Scientist: The target is large ribosomal subunit protein bL9 from Syntrophobacter fumaroxidans.

Target sequence: MKVILTENLSSLGQIGQVVNVAPGYARNYLFPQGLALEATGKNVKELDHRKRVLAAKREKIRQEMLSVAEKINQVKLVLRRKVADEDKLYGSVSAADIQSALEERGFIVARKDIQLDQPIKQLGEFTVSVRVDAQIAATVGVVVEKEE

Starting binder: PYELFSLDNERDRYFIFMMFRYLAWIVVENRARELSPEELEFIFRQMAEPEFREAARRVARVLRRVIREQPGPEQPLTKSILAGVEEALRRSQ

Predicted complex (target, then binder):
Amino acid sequence: MKVILTENLSSLGQIGQVVNVAPGYARNYLFPQGLALEATGKNVKELDHRKRVLAAKREKIRQEMLSVAEKINQVKLVLRRKVADEDKLYGSVSAADIQSALEERGFIVARKDIQLDQPIKQLGEFTVSVRVDAQIAATVGVVVEKEE
Amino acid sequence: PYELFSLDNERDRYFIFMMFRYLAWIVVENRARELSPEELEFIFRQMAEPEFREAARRVARVLRRVIREQPGPEQPLTKSILAGVEEALRRSQ
């Protein structure tokens, strides 16, 4: 019989998925435990409606993330650091520093989404890749200047 | 429509982070009125989870900055949203 999963079940599937199971398994285990619903025409139509609503919401958020990426592309972060020797910093500029600077501009970005292979250890202008969504990337300009 | 979300699913978990970013961005853009009560309730519920505590704290800092720097007719709404974020953070302990 067909059932709609109301929980993730590693052997059957994910929440909201319609799967085919033995009727005894459904009646004696899945339904009593609240792990699935019978896939009636009504329940399937409601599930399909909720899937469409959720998909529309995900697309709306994705469109807003495209706008965020466009704004980040126009950003130039200015970070001031003390220098040890001519152009060399006493310390460095890390992904965490870039994350904090982006937050000051109103951009919430996870540290893992800031693609910085190694900390910046010198003065200059740099371009750093930032993931905004699973399939949307931006680049932010980072200018490291001497602190007086 | 959010009952189809699962924290066991990496795609859904990543989408929750996107919703936090979206909240902060909409407020920064002075568009807080576009946020529905249903969206806010869902977002606050996720912010109460320990997994999302750091991200929620960053949202709170952004909202406090907006309140400080952008006076205007939406400020009472922004303050109400910040109160919701702060309550969620209190529950995340």
């Amino acid at each position: 019989m067909k059932v709609i999963l109301t929980e993730n079940l590693s052997s059957l599937g994910q929440i909201g998925q319609v799967v085919n199971v033995a009727p005894g398994y459904a009646r004696n285990y899945l339904f009593p435990q609240g792990l699935a619903l019978e896939a009636t025409g009504k329940n399937v139509k409601e599930l399909d409606h909720r899937k469409r609503v959720l998909a529309a919401k995900r697309e709306k958020i994705r469109q807003e993330m495209l706008s965020v990426a466009e704004k980040i592309n126009q950003v130039k972060l200015v970070l001031r650091r003390k220098v040890a020797d001519e152009d060399k910093l006493y310390g460095s500029v890390s992904a965490a520093d870039i994350q904090s600077a982006l937050e000051e501009r109103g951009f919430i970005v996870a540290r893992k989404d800031i693609q910085l292979d190694q900390p910046i250890k010198q003065l200059g202008e740099f371009t750093v890749s930032v993931r905004v969504d699973a399939q949307i990337a931006a680049t932010v300009g980072v200018v490291v200047e001497k602190e007086e | 429509p959010y009952e189809l979300f699962s924290l066991d699913n990496e795609r859904d978990r990543y989408f929750i982070f996107m919703m936090f970013r979206y909240l902060a961005w909409i407020v920064v853009e002075n568009r807080a009125r576009e946020l529905s009560p249903e969206e806010l309730e869902f977002i606050f519920r996720q912010m109460a989870e320990p997994e999302f505590r750091e991200a929620a704290r960053r949202v709170a800092r952004v909202l406090r900055r907006v309140i400080r720097e952008q006076p205007g007719p939406e400020q009472p709404l922004t303050k109400s949203i910040l109160a919701g974020v702060e309550e969620a953070l209190r529950r995340s302990q």

All structures and binding effects discussed here are predicted rather than measured.

What does the first trial, L to W at binder position 4, do?

Colleague: It leaves the score about level, so the starting design stays. In the binder's opening loop, L4 rests against target L47, R50, K51 and L54. Tryptophan keeps L47 and R50 but exchanges the others for I15, apparently an even trade.

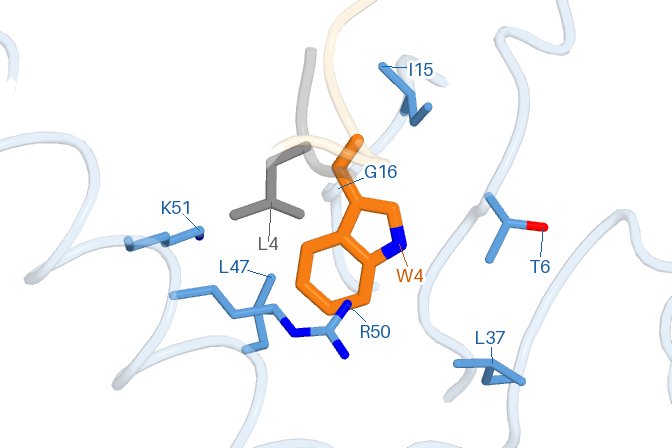
L to W at position 4, with the old side chain gray, the new one orange and target residues, including I15, L47 and R50, blue. Throughout, dashed lines are the polar contacts of just the one model drawn; the discussion ignores those that don't recur across predictions.

Scientist: And M to N at position 18 with R to V at position 21, in helix 1?

Colleague: That pair is superior by the score and becomes the best design so far. N18 still touches target M65 and turns a packing contact with D133 into a hydrogen bond. V21 gives up arginine's hydrogen bonds to the target backbone at I108 and V132, but stays against M65 and I108. An amide plausibly suits the aspartate, and valine the hydrophobic patch, though neither mutation can be credited alone.

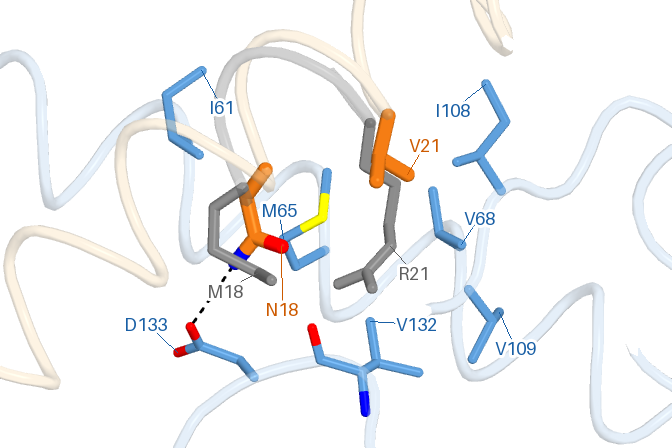
M to N at position 18 and R to V at position 21, with target M65, I108 and D133.

Scientist: What about F to W at position 5?

Colleague: The score hardly moves, and F5 stays. This loop residue lies on target L54. The larger ring also reaches target R58, without a predicted benefit.

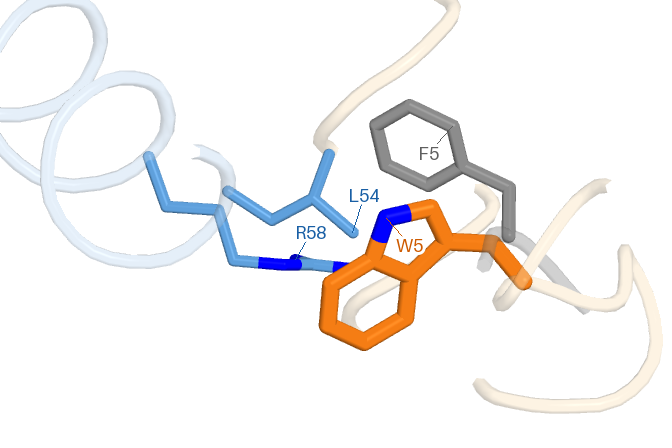
F to W at position 5, with target L54 and R58.

Scientist: In helix 3, how do R to M at position 58 and R to A at position 65 fare?

Colleague: They tie with the best design so far and are dropped. Methionine preserves packing against target Q99, E103 and I108, but loses the hydrogen bond to Q99 and salt bridge to E103. Alanine lets go of target E104. Both arginines seem dispensable, although new contacts from binder Y2 could compensate.

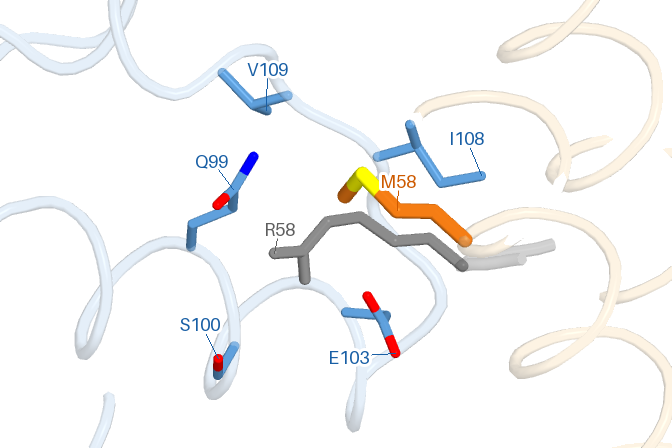
R to M at position 58, with target Q99, E103 and I108.

Scientist: What comes of S to E at position 36?

Colleague: It is slightly superior by the score and carries forward. The serine, in the loop before helix 2, has no lasting contact with the target. Glutamate is longer and negatively charged, and its new salt bridge to target K57 probably accounts for the gain.

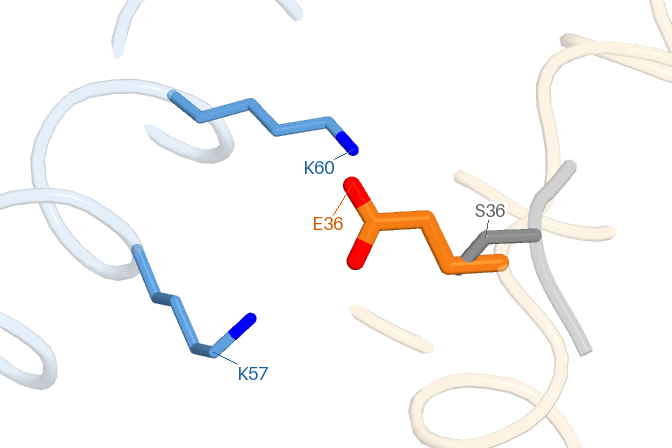
S to E at position 36, with target K57 and K60.

Scientist: And R to D at position 11 with Y to R at position 14?

Colleague: By the score this helix 1 pair is slightly superior, so both are kept. R11 puts a positive charge near target R58, whereas D11 only grazes that residue. Y14 lies against target D133 and A134 and hydrogen-bonds to the D133 backbone. R14 instead forms a salt bridge with target D113, though it approaches the positive R131. Better overall charge matching may be responsible, but the trial cannot separate the mutations.

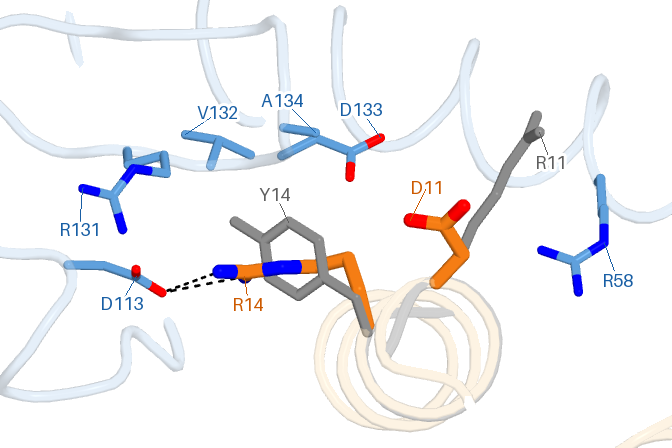
R to D at position 11 and Y to R at position 14, with target R58, D113, R131 and D133.

Scientist: How does F to L at position 5 compare?

Colleague: Leucine is superior by the score, giving a new best design so far. Phenylalanine here touches target L54 and R58, while leucine touches only L54. Elsewhere, binder P1 gains contact with target K57, and binder D8 hydrogen-bonds to target N8. Since tryptophan brings no benefit, a smaller hydrophobic side chain may let the loop settle better.

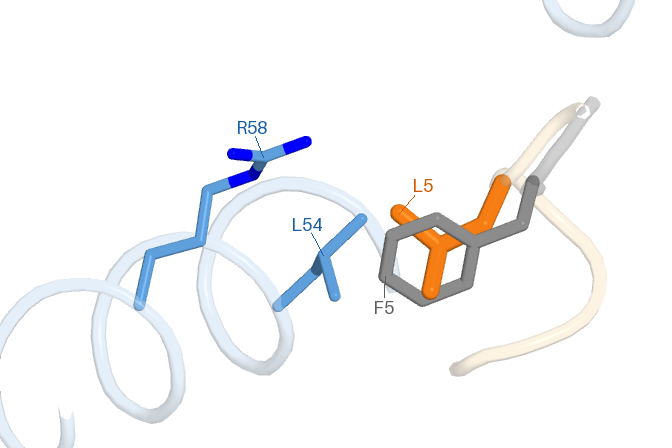
F to L at position 5, with target L54 and R58.

Scientist: What about F to Q at position 15 with M to L at position 19?

Colleague: The result is about even, and neither is adopted. On helix 1, F15 spans target K57, R58 and I61, while glutamine retains only R58. Either residue at 19 meets target I61. The contacts don't clearly explain why the lost packing is tolerated.

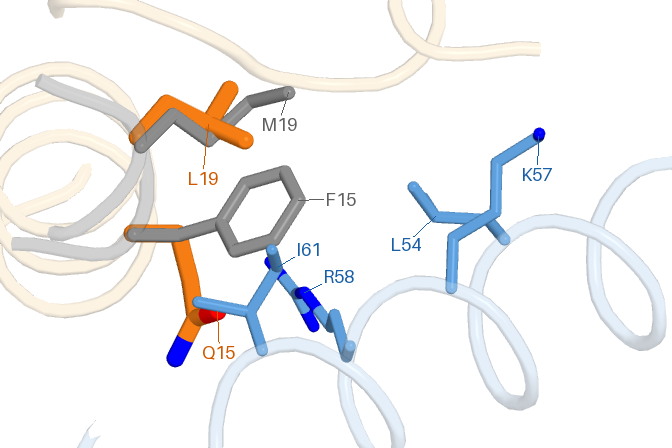
F to Q at position 15 and M to L at position 19, with target K57, R58 and I61.

Scientist: And N to E at position 18 with W to F at position 25?

Colleague: The score is essentially unchanged, so N18 and W25 remain. Glutamate still touches target M65, but replaces the hydrogen bond to D133 with a close pairing of negative charges. Further along helix 1, F25 keeps target V68, K71 and F107, trading G106 for S67. A new salt bridge from binder E29 to target K71 might offset some repulsion.

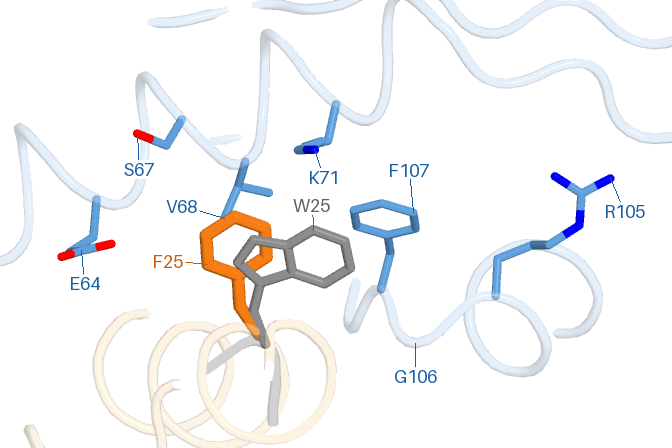
W to F at position 25, with target S67, V68, K71 and F107.

Scientist: What happens with Y to R at position 22 and M to F at position 47?

Colleague: They are level by the score and are set aside. Y22, in helix 1, hydrogen-bonds to target K60. Arginine puts a like charge there instead, but still lies along target I61 and E64, which may matter more. Position 47, in helix 2, makes no persistent target contact either way.

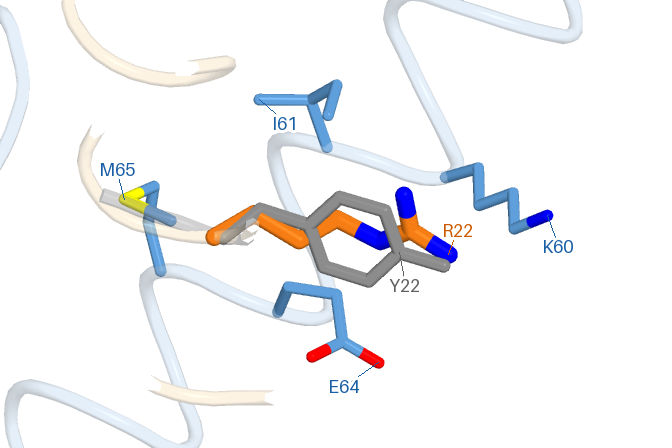
Y to R at position 22, with target K60, I61 and E64.

Scientist: How about W to V at position 25?

Colleague: It scores about the same and isn't retained. Tryptophan covers target V68, K71, G106 and F107, while little valine reaches only F107. Binder E29 again pairs with target K71, perhaps making up for the missing ring.

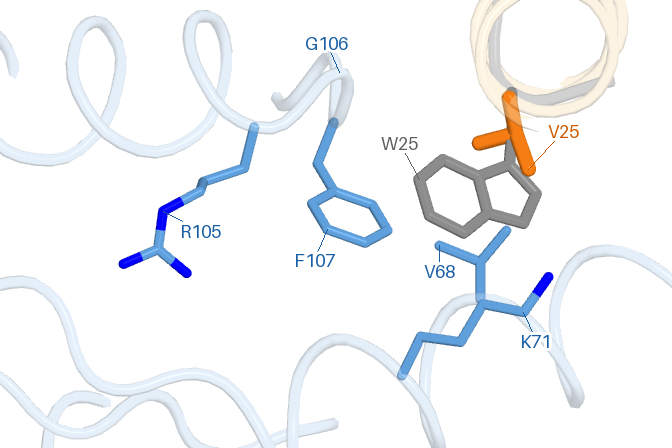
W to V at position 25, with target V68, K71 and F107.

Scientist: And W to F at position 25 by itself?

Colleague: Another tie, so tryptophan stays. The smaller ring again exchanges target G106 for S67, and binder E29 bridges to target K71. This suggests that the glutamate at 18 in the earlier pair is roughly neutral too.

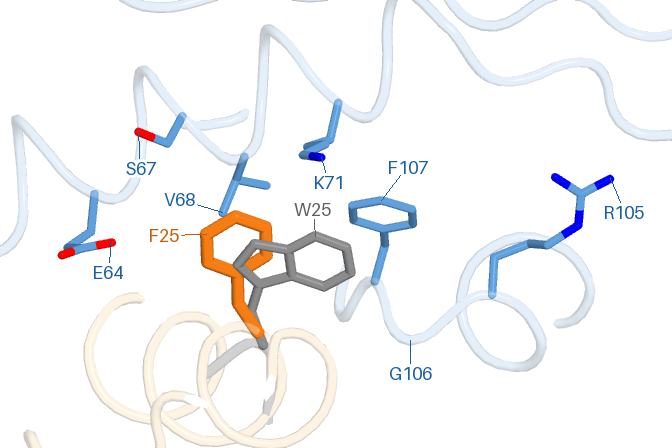
W to F at position 25, with target S67, V68, G106 and F107.

Scientist: What does R to Q at position 58 do?

Colleague: It makes no real difference to the score and is left out. Glutamine replaces the salt bridge to target E103 with a hydrogen bond, loses Q99 and stays against I108. A positive charge appears unnecessary at this helix 3 site.

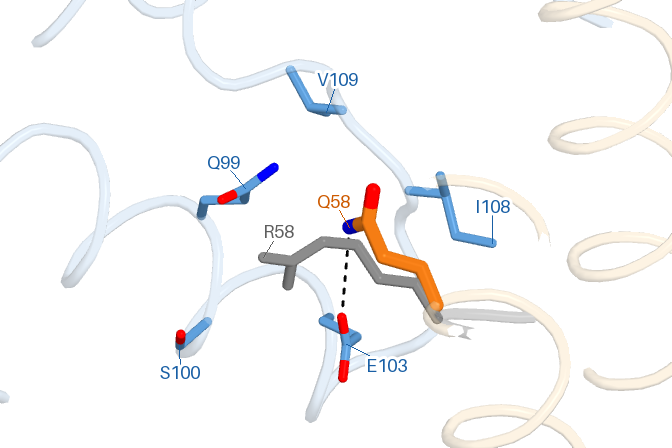
R to Q at position 58, with target Q99, E103 and I108.

Scientist: And R to Y at position 58?

Colleague: Tyrosine is comparable by the score, so arginine remains. It keeps the hydrogen bond to target Q99 but loses E103. Every substitute tried here touches target I108, which may help explain the tolerance.

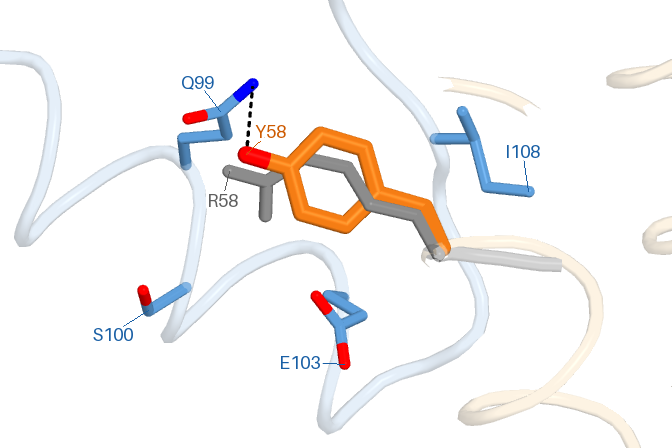
R to Y at position 58, with target Q99, E103 and I108.

Scientist: What about P to L at position 1 with N to I at position 18?

Colleague: That design is inferior by the score, and both mutations are discarded. At the binder's tip, leucine adds target R50 to proline's contacts with V53, L54 and K57. Isoleucine touches target M65 and D133 without the hydrogen bond, and binder R14 loses its salt bridge to target D113. A branched, nonpolar group beside aspartate may be unfavorable, or the loop may miss proline's rigidity. The lost hydrogen bond alone is an unlikely cause, since glutamate at 18 also lacks it.

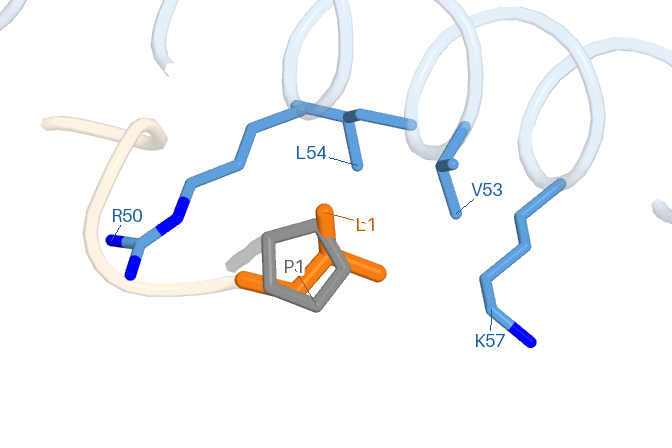
P to L at position 1, with target R50, V53, L54 and K57.

Scientist: Which design is best overall?

Colleague: The one carrying L5, D11, R14, N18, V21 and E36. It is far superior to the start by the score, and its interface is predicted with confidence.

Its sequence is: PYELLSLDNEDDRRFIFNMFVYLAWIVVENRARELEPEELEFIFRQMAEPEFREAARRVARVLRRVIREQPGPEQPLTKSILAGVEEALRRSQ

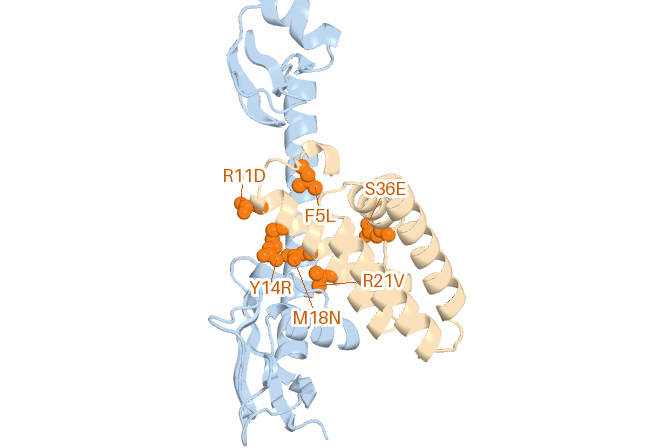
The final complex, with the target pale blue, the binder pale orange and side chains that differ from the start as orange spheres.

Scientist: So what does this target want from a binder?

Colleague: The predictions favor hydrophobic packing bordered by matched charges. Binder L4 and L5 cover target L54, with leucine preferred to the aromatic rings tried at 5. Binder F15, M19 and Y22 meet target I61, while binder F17, V21, A24, V59 and V62 gather around target I108. A compact hydrophobic residue at 21 is favored together with a small amide at 18, facing target D133.

Around that packing, the predictions lean toward an acid at 36 for target K57, and an acid at 11 combined with arginine at 14, near target R58 and D113 respectively. Binder positions 25 and 58 accept varied side chains. Extra bulk at 4 or 5 brings no predicted gain, and the combination to avoid is leucine at 1 with isoleucine at 18.